# Editing a nanobody against an NfeD-like domain

Target, an NfeD-like C-terminal domain-containing protein from Oscillatoriales: MPQAIEFLGESGMFFSNDKPELFSEAIEGVVEETISSLQPGRVRCFGSYWPAQLYKVECQVTLIPEQTVCIVGRVGITLLVMPR

Starting nanobody: QVQLVESGGGSVQAGGSLRLSCAASGYTFGIITMGWFRQAPGKEREGVAALLVGLPGTYYADSVKGRFTVSLDNAKNTVYLQMNSLKPEDTALYYCAANRNYYDSDGELTSEDYWGQGTQVTVSA

Predicted structure:
Amino acid sequence: MPQAIEFLGESGMFFSNDKPELFSEAIEGVVEETISSLQPGRVRCFGSYWPAQLYKVECQVTLIPEQTVCIVGRVGITLLVMPR
Amino acid sequence: QVQLVESGGGSVQAGGSLRLSCAASGYTFGIITMGWFRQAPGKEREGVAALLVGLPGTYYADSVKGRFTVSLDNAKNTVYLQMNSLKPEDTALYYCAANRNYYDSDGELTSEDYWGQGTQVTVSA
């Protein structure tokens, strides 16, 4: 490997935003790895796996694999999700 | 394995426009970002523009905001860089890059970067 630049690091720099970006319309995703108020997980969307965390959840919610969720925004490359 | 093939580079006078294309082929499942980097002689490689695949989200370097536009034709797995109002300082070798996330044979989530070979853009005064 002649260059030690990893795209994930540079991709993270491009999308390293500490402010949420909310989408104008929610997008449907499917849970790949469990998401809870204490632990981020993952969702499948558009042929890819994305890190995901709950957005504005005031109660104890657990989203389990294969559950459909609403993707309402992002922080960096981490998706913000809510229960359907 | 993902292959990235750039096209559209060339020479243009200052104030002109060029459109770069980058076609992704091979196993493209799991690509999360695609973007453009550039490197001028004697300088470090710098990010120019990038987008999230399938989701809202774009980024531009401050030096190109308002002049360059990144876009995606998802059906063709092709990312474009429309470069307008070109300046001599935009002269560089432009690289397409993509990041892919997937689960490997051990079940671990893996992130891999892919790079094209680059296409030269030369802007003369």

The site combines a helical stretch around target F7, a loop carrying F14 and F15, and strand residues including Y49, W50 and R74. The nanobody meets it with all three CDRs and part of its framework.

All structures and binding changes here are computed predictions, not experimental observations. Residues are numbered sequentially along each chain, without an antibody scheme. Each variant is built on and compared with the current lead, initially the starting nanobody.

## M34->F/A50->M

M34->F/A50->M is predicted to impair binding. In the current lead, CDR1 residue M34 grazes target F7, and CDR2 residue A50 sits against target F14 and F15. The variant has no reliable pose. Added bulk may crowd these aromatic rings, but neither edit can be singled out.

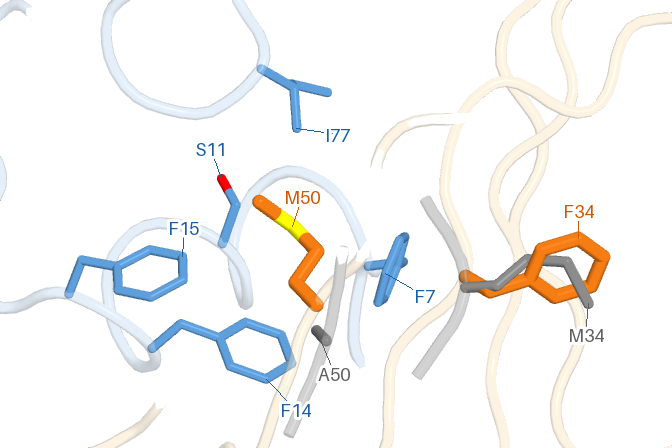
M34->F/A50->M near target F7, F14 and F15, with old side chains gray, new ones orange and target residues blue. Only one of the repeated predictions is pictured each time, with dashes for its possible hydrogen bonds; the text goes by what most predictions agree on, which may be fewer bonds.

## T33->I

With T33->I, predicted affinity is essentially unchanged. This CDR1 position trades a hydroxyl for a greasier side chain, keeping target F7 but losing target F15. Framework R45 gains a salt bridge to target E10 and W115 reaches target F7, without net benefit. The edit is not kept.

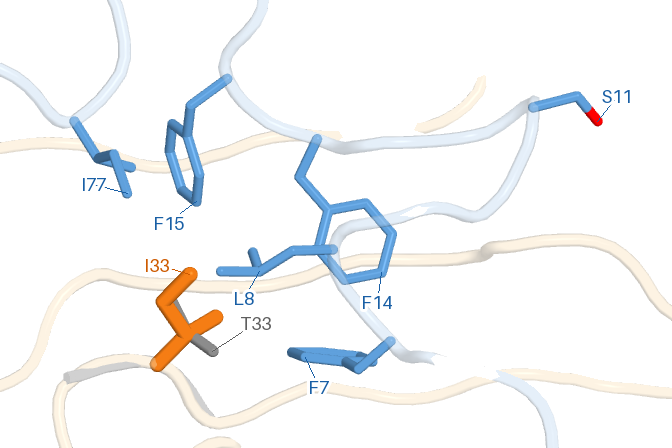
T33->I among target F7, L8, F14 and F15.

## P56->L

P56->L is predicted to be harmful. The CDR2 proline rests on target F23, and its backbone hydrogen-bonds to target R74. Its ring may hold the loop in a useful shape, although the leucine variant's pose is too uncertain to confirm this.

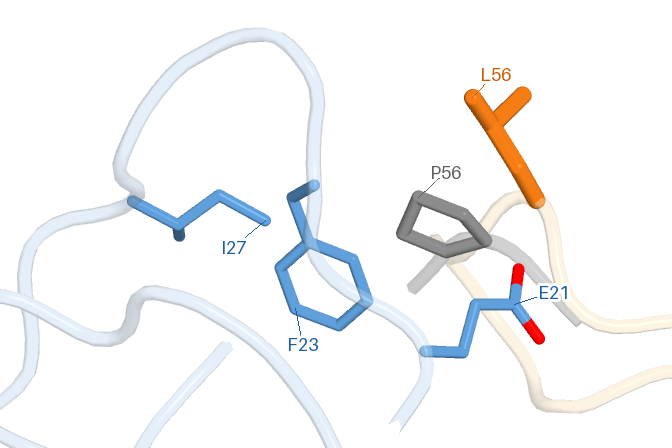
P56->L near target F23 and I27, with the variant laid onto the earlier design's pose.

## Y59->F

Y59->F is predicted to be harmless but brings no gain. Either ring at this CDR2 position lies against target F14 and F15, so the hydroxyl appears dispensable. The current lead stands.

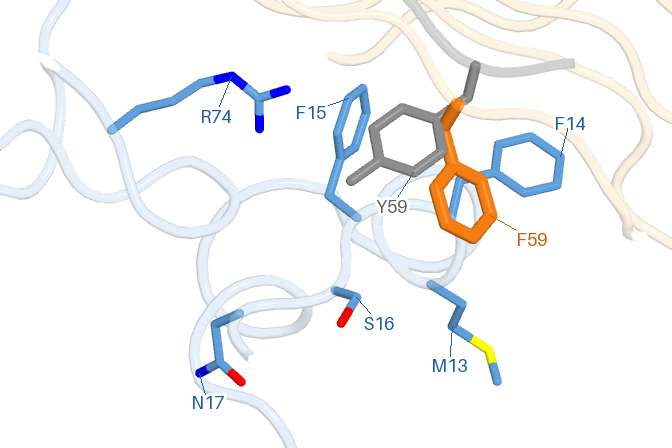
Y59->F beside target F14 and F15.

## L52->I/Y103->R

Predicted affinity holds level with L52->I/Y103->R. In CDR2, I52 keeps leucine's contacts with target F15, W50 and R74 and adds I77. In CDR3, R103 replaces a hydrogen bond to target E33 with a salt bridge to target E32. Meanwhile, CDR1 loses backbone hydrogen bonds to target G47 and S48, perhaps offsetting the gains. Neither edit is kept.

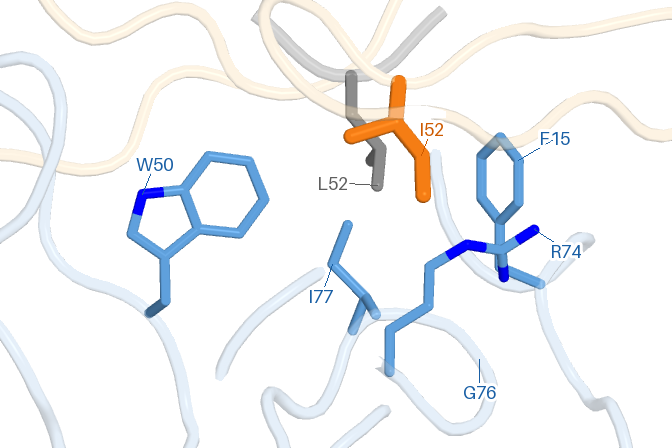
L52->I near target F15, W50, R74 and I77.

## Y103->L

Y103->L makes little difference to predicted binding. Leucine gives up target E32 and the hydrogen bond to E33, but stays against target Y49 and reaches R42. This position seems to need neither a ring nor a hydroxyl. The current lead retains Y103.

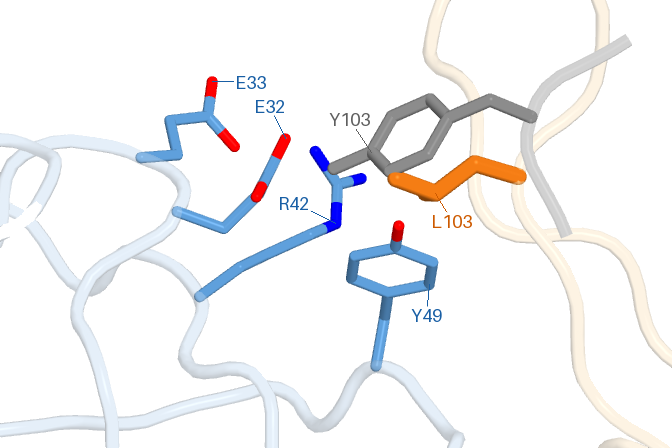
Y103->L near target E32, E33, R42 and Y49.

## T33->F/L109->E

Predicted affinity is lower for T33->F/L109->E. Originally, T33 touches target F7 and F15, while L109 in CDR3 leans on target R42. Glutamate could in principle pair with that arginine, but no dependable pose emerges. Phenylalanine may be too large at 33, though the two effects cannot be separated.

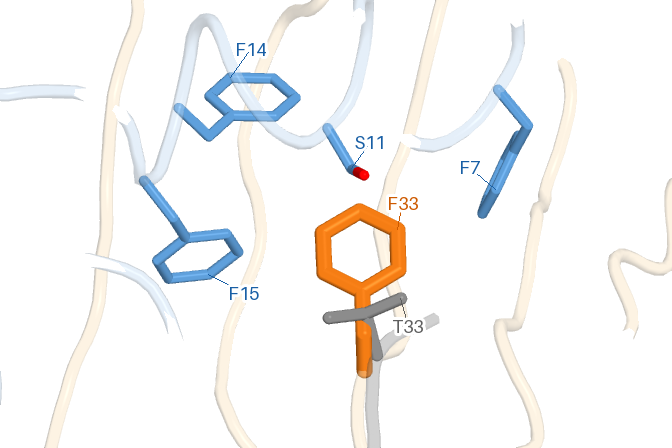
T33->F near target F7, F14 and F15.

## T33->I/L52->M

T33->I/L52->M is predicted to improve binding and becomes the current lead. I33 touches target F7 and F15, as threonine does. M52 retains target F15, W50 and R74 and adds I77. Binder P56 gains target I27, although its backbone hydrogen bond to target R74 disappears, as does that between binder G30 and target G47.

Because T33->I alone is neutral, the benefit probably comes from methionine or from the pairing. I52 also reaches target I77, so that contact is an incomplete explanation. A flexible, unbranched chain may simply fit better.

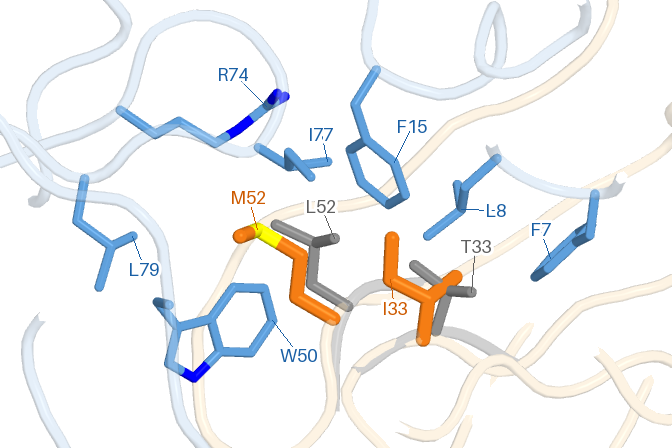
T33->I/L52->M among target F7, F15, W50, R74 and I77.

## Y59->D

Y59->D raises predicted affinity and is carried forward. In the current lead, tyrosine contacts only target F14. Aspartate touches both F14 and F15 of the target and hydrogen-bonds to the F15 backbone. A short acceptor seems to suit this loop better than either ring, because it can engage the main chain beside the hydrophobic side chains.

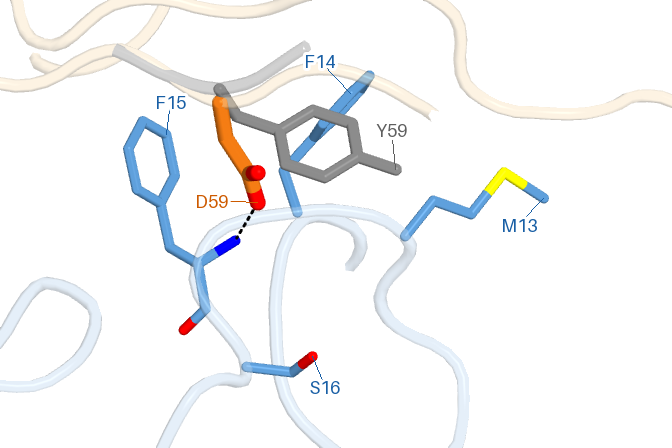
Y59->D beside the target loop from M13 to S16.

## G57->E/D59->N

G57->E/D59->N is predicted to impair binding severely. G57 in CDR2 only brushes target F15 and R74, whereas glutamate presses against both and forms a salt bridge with R74. N59 loses aspartate's packing and hydrogen-bonds to the backbone of target F14 instead of F15. Binder L55 and P56 both lose target I27.

The salt bridge does not rescue the variant. Replacing glycine may distort CDR2, but the loss of aspartate could also contribute.

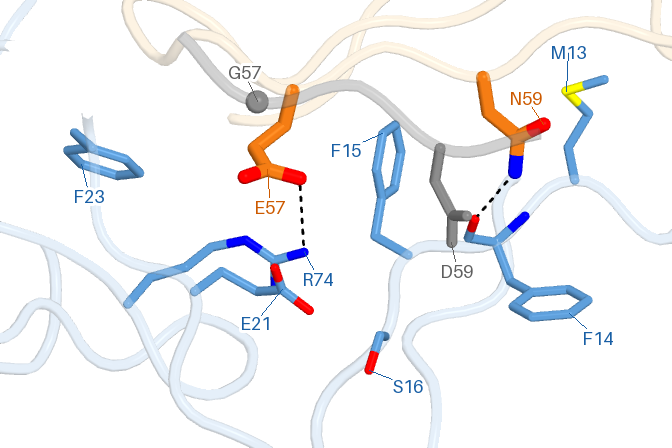
G57->E/D59->N near target F14, F15, E21 and R74.

## I32->Q

Predicted affinity is higher with I32->Q, which joins the current lead. Isoleucine at this CDR1 position contacts only target W50. Glutamine keeps that contact, adds target S48 and hydrogen-bonds to the backbone of target Y49. Its amide plausibly satisfies a backbone group that isoleucine cannot.

Neighbors adjust too: binder I33 exchanges target F15 for W50, and binder M52 and D59 make new interactions with target F14.

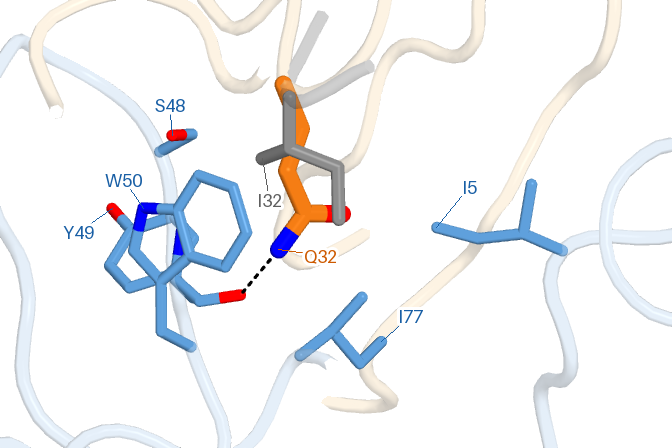
I32->Q beside target S48, Y49 and W50.

## L55->I

L55->I is predicted to be neutral and is not adopted. Both isomers at this CDR2 position touch target W50 and L79, with isoleucine exchanging target I27 for F23 and C45. This hydrophobic patch appears to accept either branching pattern.

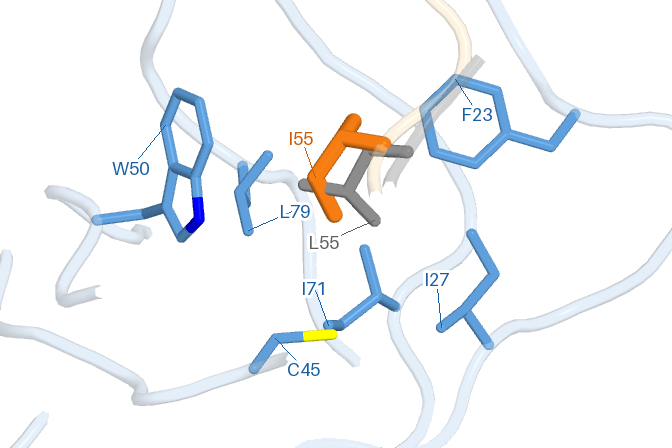
L55->I among target F23, I27, C45, W50 and L79.

## N101->T

N101->T leaves predicted affinity about where it is. The CDR3 asparagine lies against target Y49 and hydrogen-bonds to its backbone. Threonine instead bonds to target Q3 and, through its own backbone, to target S48. One set of polar contacts seems to substitute for another, and N101 stays.

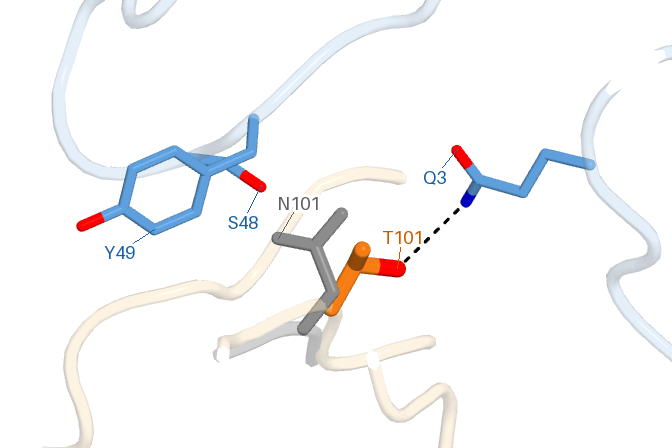
N101->T near target Q3, S48 and Y49.

## G54->F

G54->F is predicted to be neither helpful nor harmful. Glycine in CDR2 barely reaches target F46, while phenylalanine packs against it. There is apparently room for a ring, but the added contact earns nothing, and the edit is dropped.

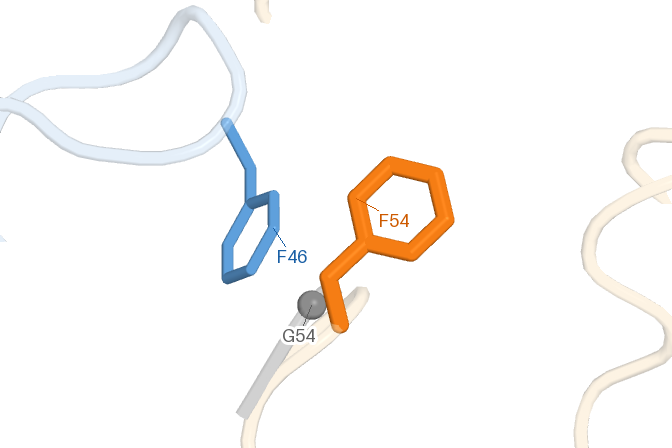
G54->F beside target F46.

## M52->F/D59->Y

Predicted affinity is much lower with M52->F/D59->Y, and the variant cannot be placed with confidence. The current lead has M52 against target F14, W50 and R74, and D59 bonded to the backbone of target F14. Restoring tyrosine undoes a favorable edit, and a rigid ring at 52 may not fit where methionine does. Their shares of the loss are unknown.

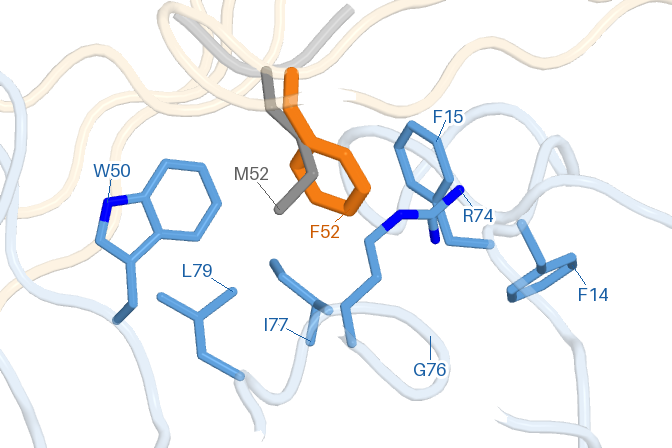
M52->F among target F14, F15, W50 and R74.

## G54->S/L109->T

G54->S/L109->T is predicted to weaken binding. S54 makes fuller contact with target F46 than glycine does, while T109 keeps target R42 but loses Y49. The pose shifts, separating binder Q32 from target S48 and binder M52 from target F14. Since position 54 tolerates phenylalanine, shortening L109 is a reasonable suspect, though neither edit is tested alone.

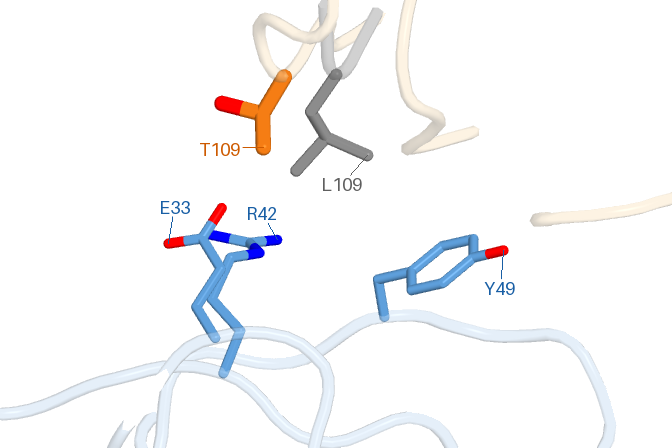
L109->T near target E33, R42 and Y49.

## Q32->I/D113->I

Q32->I/D113->I is predicted to be harmful. I32 touches target I5 and W50 but forfeits target S48 and the hydrogen bond to the Y49 backbone. In CDR3, I113 stays against target F7 and removes a like-charge approach to target E6, yet loses aspartate's hydrogen bonds to the backbone of both residues. The result fits the earlier preference for Q32, so it cannot establish the separate value of D113.

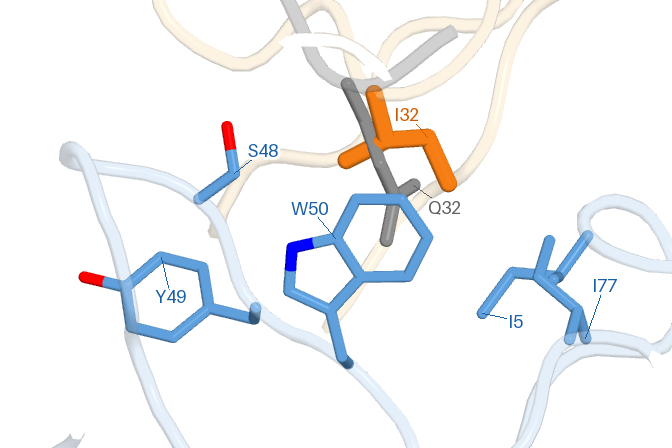
Q32->I near target I5, S48, Y49 and W50.

## L55->I/G57->K

Predicted affinity falls sharply with L55->I/G57->K. I55 again keeps target W50 and L79 and trades I27 for F23. K57 fills space that glycine leaves open, forming a salt bridge with target E21 but also approaching the positively charged target R74.

L55->I alone is neutral, which implicates lysine. Variants with either charge at 57 fare poorly, suggesting that lack of room or a need for glycine's flexibility matters more than repulsion alone.

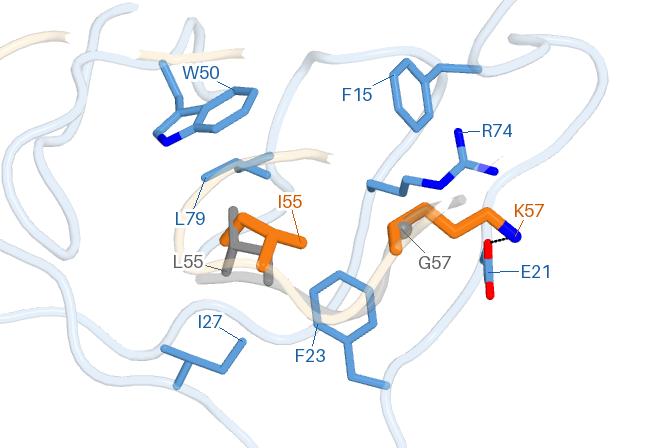
L55->I/G57->K near target E21, F23, W50, R74 and L79.

## The resulting design

The best design carries I32->Q/T33->I/L52->M/Y59->D. Its predicted affinity is much higher than that of the starting nanobody, and its interface is modelled with confidence.

Final sequence: QVQLVESGGGSVQAGGSLRLSCAASGYTFGIQIMGWFRQAPGKEREGVAALMVGLPGTDYADSVKGRFTVSLDNAKNTVYLQMNSLKPEDTALYYCAANRNYYDSDGELTSEDYWGQGTQVTVSA

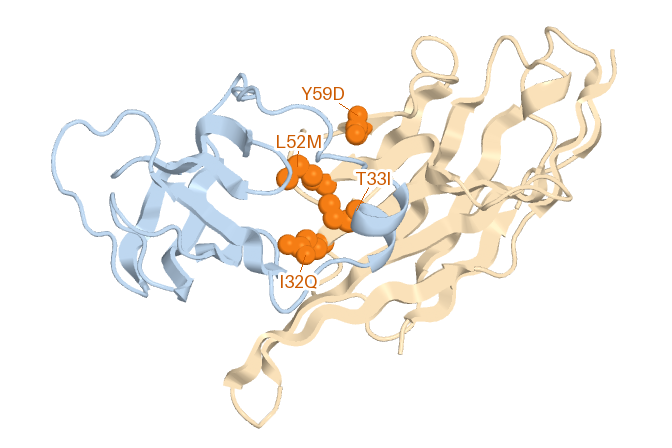
The final complex, with the target pale blue, the binder pale orange and side chains that differ from the start as orange spheres.

## What this target wants

The predictions favor a hydrophobic core of modestly sized side chains. Binder I33, A50 and M52 cover target F14, with I33 and M52 also reaching target W50. Binder I33, F37, A97 and W115 surround target F7, while L55 or I55, together with P56, covers the patch around target F23, I27 and L79.

Beside that core, the predictions favor polar side chains that reach the target's backbone: glutamine at binder 32 for target Y49, and aspartate at binder 59 for the target's F14–F15 loop. Binder D113 makes similar bonds, though its contribution is not isolated. Binder positions 54, 101 and 103 tolerate the single substitutions tried, without gain.

The predictions argue against replacing binder P56 or putting a long charged side chain at G57, even when it forms a salt bridge. On the weaker evidence of paired edits, they also discourage rings at binder 33, 34 and 52, extra bulk at 50, and polar replacements for L109.